A nanobody against subunit IIB of a PTS sugar transporter

The surface covered by the nanobody consisted of short helical stretches and neighboring loops on subunit IIB of a PTS sugar transporter from Mediterraneibacter. It mixed hydrophobic and small polar side chains with a few acidic ones. All structures and effects on binding were computed, and none was measured.

Target sequence: MQGRPVKILIACGSGIATSTLAAQGVREICEERGIEAVIQKSNMSEVMSKASQVDIVFTTNMYREELPVPLMSVTALITGIGEEAVKKKCGDLLEEVASKI

Starting nanobody: DVQLVESGGGLVQAGGSLGLSCAASGTISSNDIMGWYRQAPGKQREMVATSVRGRRTIYADSAKGRFTISRDNAKNTVYLQMNSLKPEDTAVYYCNYEYVDEDDEWHNYWGQGTQVTVSS

Backbone model:
């Protein structure tokens, strides 16, 4: 049972197009799964400082640091390579996170 | 290394149309994204339209309904059809090529830009 919107951080290292495509992809997954979410964008340098204030982090770049919340790459949502597998995994993870808040 | 060859651009009256094209050559990635950005005098460069190998497209709000991006994957060429042009569309238009490498790092290449001028 979801008591509030899931707070999502999308971290991107490059330009406007990649962050927009990633956010669009994640938003579509949330809509398909009936998950209410609030999406915030950041650059990769802000991830550690912002991670404690969100429920889950999605990245489009390599990120090796440990975070206090789940972390998943969503680059496949942009490139389309392996997209269906990533959409399923992303949606399943979001449902799990939503059930715990 | 990717080379971009842009064509199109020029002077057009308000309400008119103009088509741009950009061919990419060199080391082409299957993970690439091509698109068009623009920069007007005194303003920051902004995204206009982007195509993920023809599968997905995004448009800036200012372009929706008037501009159409398309891509020929066999030619690695992206096109921007601009209709119902307005003076505020006046800018240098840049072709952009992005790809992601095996380490999830994004790389960017830019064309030299082509001037589009829309007279009132």
């Amino acid at each position: 049972m979801q008591g509030r919107p899931v707070k999502i951080l999308i971290a991107c290292g490059s330009g406007i197009a990649t962050s927009t495509l990633a956010a669009q992809g994640v938003r579509e997954i949330c809509e398909e799964r009936g998950i209410e979410a609030v999406i915030q964008k950041s650059n990769m340098s802000e991830v550690m400082s912002k991670a404690s204030q969100v429920d889950i982090v999605f990245t489009t770049n390599m990120y090796r640091e440990e975070l206090p919340v789940p972390l998943m790459s969503v680059t496949a949502l942009i490139t389309g390579i392996g997209e269906e597998a990533v959409k399923k995994k992303c949606g399943d993870l979001l449902e799990e996170v939503a059930s715990k808040i | 290394d990717v080379q971009l060859v842009e064509s199109g651009g020029g002077l057009v009256q308000a309400g008119g149309s103009l088509g741009l094209s950009c061919a990419a050559s060199g080391t082409i990635s299957s993970n690439d994204i091509m698109g068009w950005y623009r920069q007007a005098p005194g303003k920051q460069r902004e995204m206009v339209a982007t195509s993920v190998r023809g599968r997905r497209t995004i448009y800036a709000d200012s372009a929706k309904g008037r501009f159409t991006i398309s891509r020929d994957n066999a030619k690695n060429t992206v096109y921007l059809q601009m209709n119902s042009l307005k003076p505020e569309d006046t800018a240098v238009y840049y072709c952009n090529y992005e790809y992601v490498d095996e380490d999830d790092e994004w790389h960017n290449y830019w064309g030299q830009g082509t001037q589009v001028t829309v007279s009132s």

Numbering ran sequentially along each chain, without an antibody scheme. Initially, the binder's I33, V52 and I58 lay against target L21, and its R56 formed salt bridges with target E28 and E83. In CDR3, W106 touched target S14, T18, I78 and T79. Each trial made replacements in the parent sequence, the best design up to that point, and was compared with it.

Trial 1. N31I, I58L and D104I gave a better predicted binder, which became the parent sequence. In CDR1, I31 added target I81 to the T79 contact, while L58 in CDR2 kept target L21 but lost T20. In CDR3, I104 gave up a hydrogen bond to target S73, gained T75 and formed a backbone hydrogen bond with M62. Nonpolar side chains plausibly suited I81 and M62, but no replacement could be credited alone.

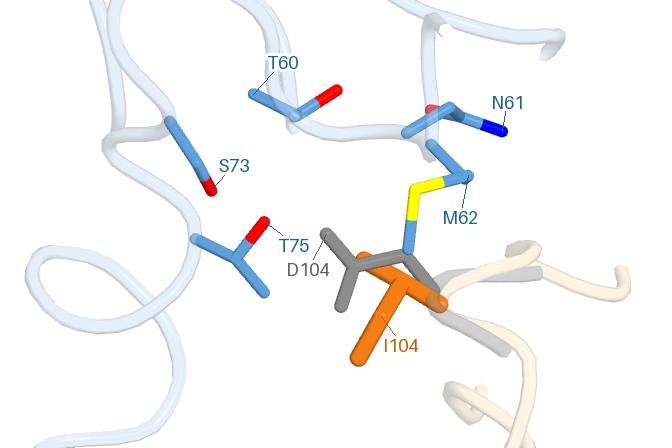
D104I beside target N61, M62, S73 and T75, with the old side chain gray, the new one orange and target residues blue. The close-ups each come from a single predicted structure, whose polar contacts are dashed; some don't hold up in repeat predictions, and the text doesn't count them.

Trial 2. L58S, E98R and I104L were predicted to be very harmful. No reliable pose emerged. Serine may have been too small and polar for target L21, and arginine too long for the site beside target G15 to T18, which E98 in CDR3 had grazed.

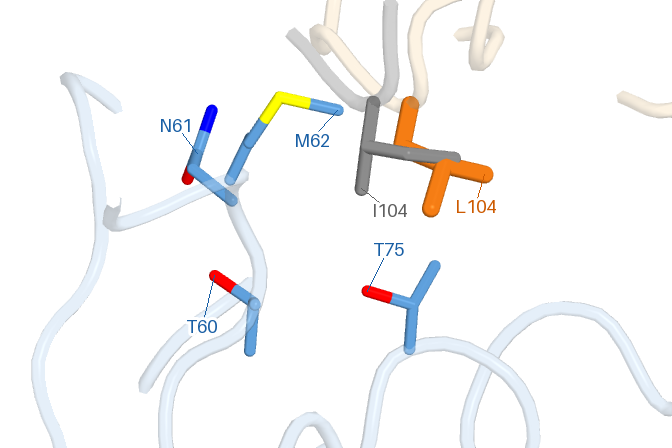
I104L with target T60, N61, M62 and T75.

Trial 3. R55G and N108S were predicted to be harmless but brought no gain, so the parent sequence stayed. Position 55 in CDR2 lost its packing on target T79 and G80, and position 108 in CDR3 its faint touch on S14 and G15. Binder I33 and E98 gained contacts, which may have compensated.

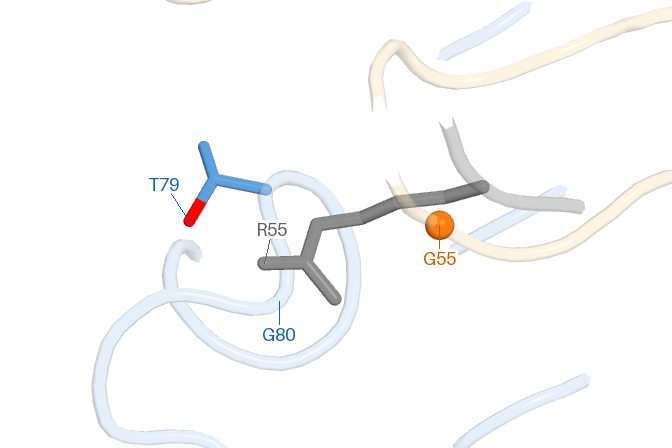
R55G with target T79 and G80.

Trial 4. R55N, R56K and I104L produced a poorer predicted binder. N55 made no stable contact. K56 exchanged target L21, Q24 and E28 for a salt bridge with E83 and a hydrogen bond to the L77 backbone. L104 still touched target M62 and T75 but lost N61 and the backbone bond to M62, perhaps because leucine branches differently from isoleucine.

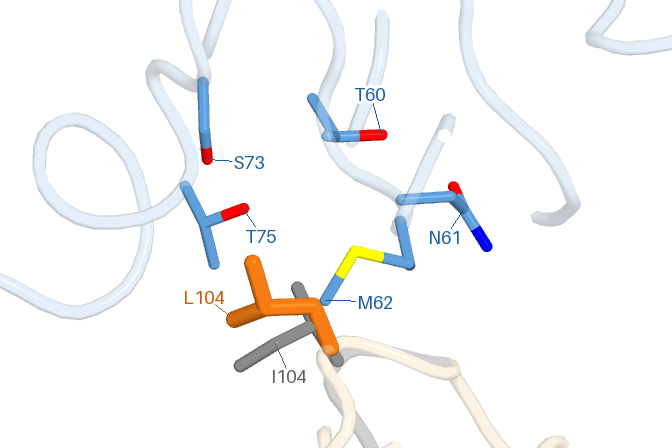
I104L with target N61, M62, S73 and T75.

Trial 5. With I33F, E105L and N108Q, predicted binding was much poorer, and the complex could not be modelled reliably. I33 in CDR1 had lightly touched target A17, T18, L21 and I78, where a ring may not have fitted. Leucine at 105 in CDR3 also lacked the group that had hydrogen-bonded to target N61.

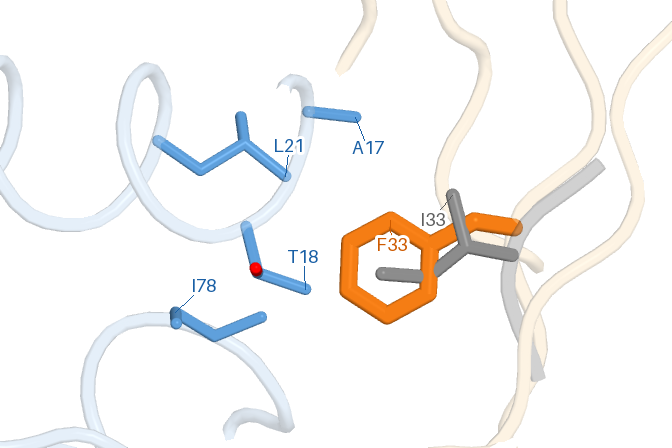
I33F with target A17, T18, L21 and I78.

Trial 6. G54N, I104D and N108D were together predicted to be harmful. Position 54 in CDR2 stayed out of contact, and D108 only grazed target S14. D104 hydrogen-bonded to target T75 and the M62 backbone but no longer packed on either residue, suggesting that polar bonds were a poor substitute for nonpolar contact here.

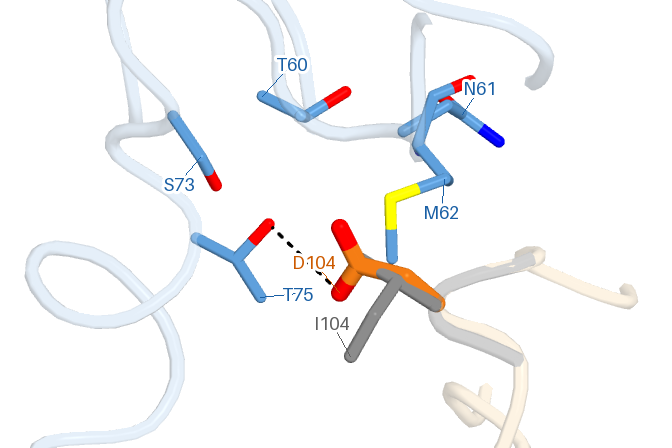
I104D with target N61, M62, S73 and T75.

Trial 7. I31R and R55G were predicted to be helpful and were carried forward. R31 packed on target I81 but not T79, G55 lost T79 and G80, and binder V52 gained T79. Binder W106 also lost packing on target T60. These contacts offered no clear reason for the improvement.

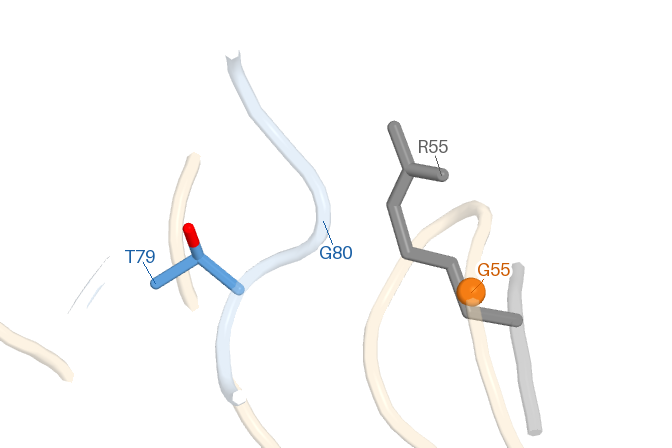
R55G with target T79 and G80.

Trial 8. R56P alone made a far poorer predicted binder, with no dependable pose. Arginine had packed on target L21 and paired with E28 and E83, despite the like charge of target K87 nearby. Proline could form neither salt bridge and may also have distorted CDR2.

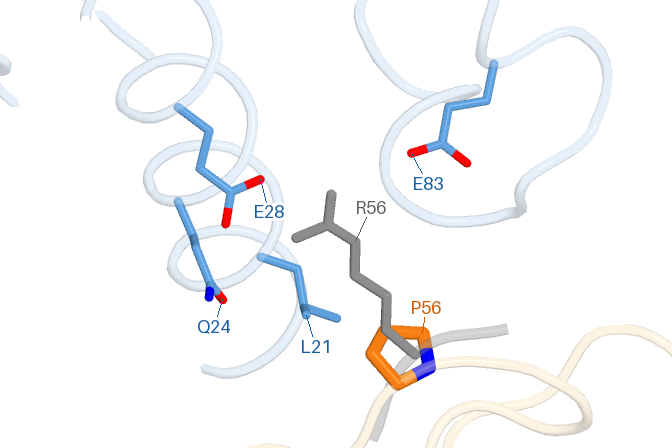
R56P with target L21, Q24, E28 and E83.

Trial 9. E105K was predicted to be harmful. Glutamate had hydrogen-bonded to target N61, whereas lysine scarcely reached it, and neighboring binder W106 traded target T79 for S14. A hydrogen-bond acceptor therefore seemed preferable at 105.

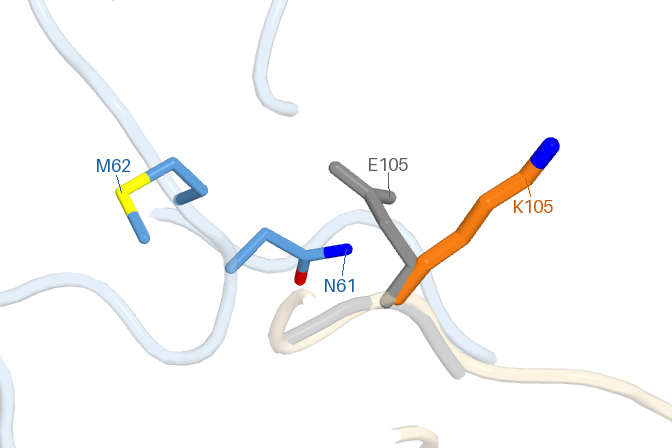
E105K with target N61 and M62.

Trial 10. V100L yielded a better predicted binder and entered the parent sequence. In CDR3, valine had only brushed target T75 and T79, while the longer leucine packed on T75. Binder E98 gained contacts with target G15 and the A17 backbone, and W106 regained T60, although binder T50, R56 and L58 each lost a contact. Leucine may have seated CDR3 more favorably.

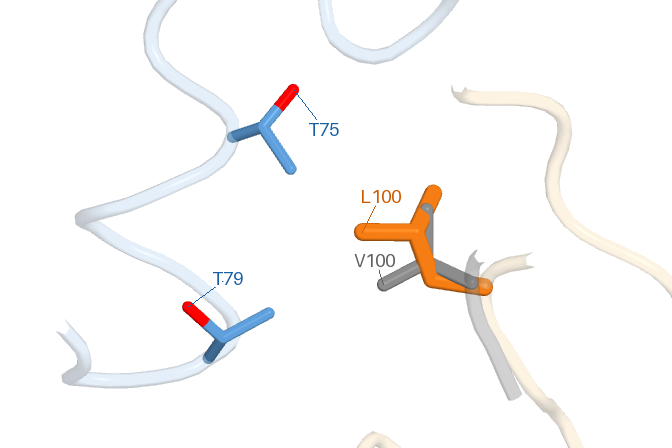
V100L with target T75 and T79.

Trial 11. V52L, E102D and I104D were predicted to be strongly harmful, leaving the binder without a trustworthy pose. E102 in CDR3 had made no lasting contact. Likelier causes were crowding by L52 at target T79 or the charge of D104 beside target M62, but the trial did not separate them.

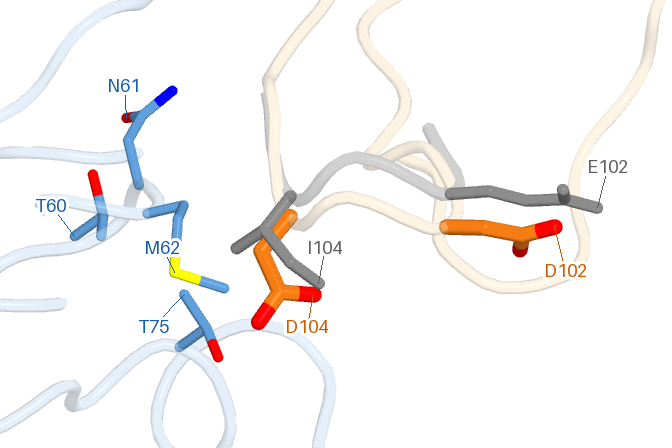
I104D and E102D with target T60, N61, M62 and T75.

Trial 12. R31P and I104H resulted in a much poorer predicted binder. P31 lost target I81. H104 only skimmed target T60 to M62 and lacked the backbone bond, while binder E98 and N108 both lost target G15. Either loop could have been responsible, since proline restricts the backbone and histidine is flatter and more polar than isoleucine.

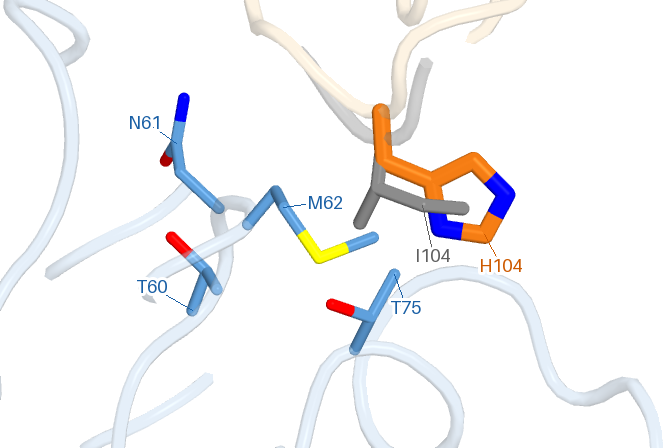
I104H with target T60, N61, M62 and T75.

Trial 13. R31I, R56K and L58M were predicted to be helpful, and all three were retained. I31 recovered target T79 alongside I81, and K56 moved the salt bridge from target E28 to E83. The flexible M58 spread across target T20, L21 and Q24, where leucine had packed only on L21. Broader packing may have outweighed the loosening of binder L100 from target T75, though the individual contributions were unresolved.

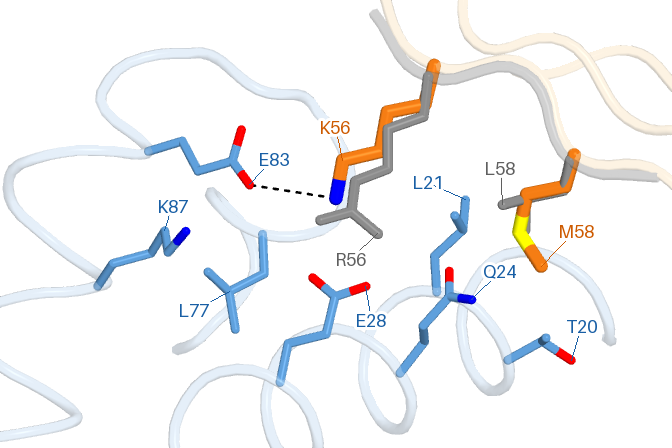
R56K and L58M with target T20, L21, Q24, E28 and E83.

Trial 14. W106L was predicted to be severely harmful, and no credible pose remained. Tryptophan had packed on target T18, T60, I78 and T79 and hydrogen-bonded to the T60 backbone. Leucine had neither the broad ring nor its NH donor, so it probably could not anchor CDR3.

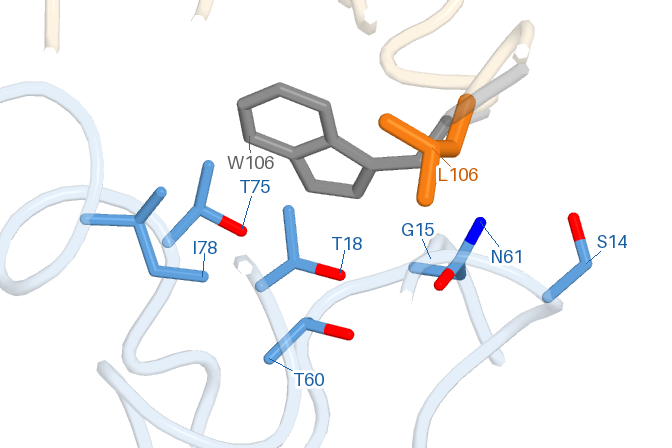
W106L with target T18, T60, N61 and I78.

Trial 15. I33R, W106F and N108I also gave a far poorer predicted binder whose placement was uncertain. Arginine brought bulk and charge to a position that had packed on target A17, and isoleucine replaced an asparagine lying against target G15. F106 was aromatic but smaller than tryptophan and had no side-chain donor. Any of these could have contributed.

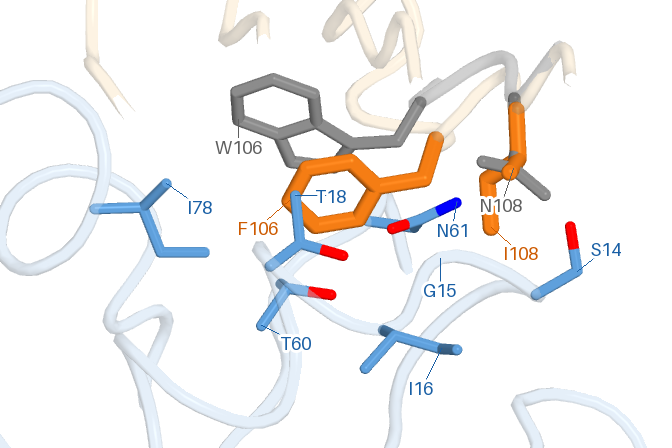
W106F and N108I, laid onto the earlier design's pose, with target G15, T18, T60 and I78.

Trial 16. The reversion L100V was predicted to be very harmful. Leucine had only lightly touched target T75 and T79, and valine grazed T79 alone, a difference too small to explain the result. Binder E98 lost its hydrogen bond to target T18 and N108 lost G15, so the effect may have spread through CDR3.

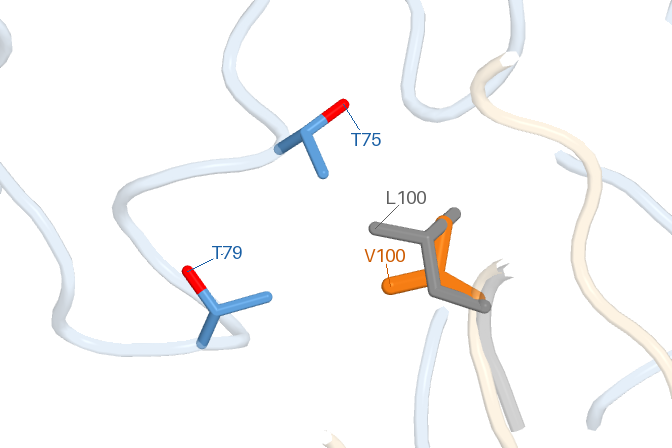
L100V with target T75 and T79.

The best design came from trial 13 and carried N31I, R55G, R56K, I58M, V100L and D104I. It was a far better predicted binder than the starting nanobody, with a confidently modelled interface.

Final nanobody: DVQLVESGGGLVQAGGSLGLSCAASGTISSIDIMGWYRQAPGKQREMVATSVRGGKTMYADSAKGRFTISRDNAKNTVYLQMNSLKPEDTAVYYCNYEYLDEDIEWHNYWGQGTQVTVSS

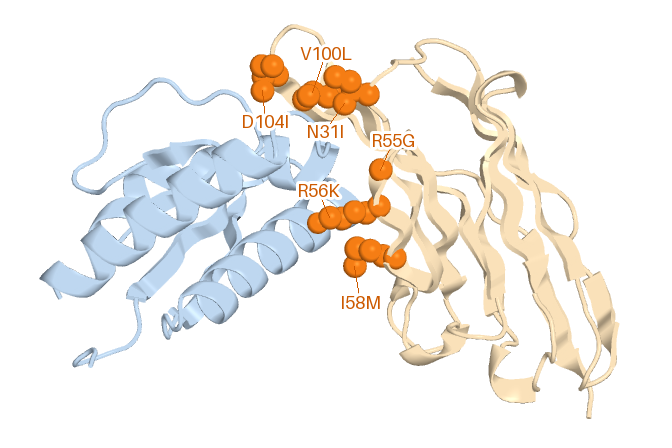
The final complex, with the target pale blue, the binder pale orange and side chains that differ from the start as orange spheres.

The predictions favored an interface built around CDR3. Single replacements supported tryptophan at 106 against target T18, T60, I78 and T79, leucine over valine at 100 near target T75, and glutamate over lysine at 105 beside target N61. In CDR2, position 56 appeared to suit arginine or lysine facing target E28 or E83.

Less certain preferences, drawn from combined replacements, were isoleucine at 104 against target M62, methionine at 58 across target T20, L21 and Q24, and isoleucine or arginine at 31 on target I81. The binder's E98 hydrogen-bonded to target I16, A17 and T18, and its framework residues Y37 and W110 covered I16. Position 55 needed no side chain. The predictions argued against proline at 56 and smaller side chains at 100 or 106 and, more tentatively, against proline at 31, added bulk at 33 or 52, arginine at 98 and polar side chains at 58 or 104.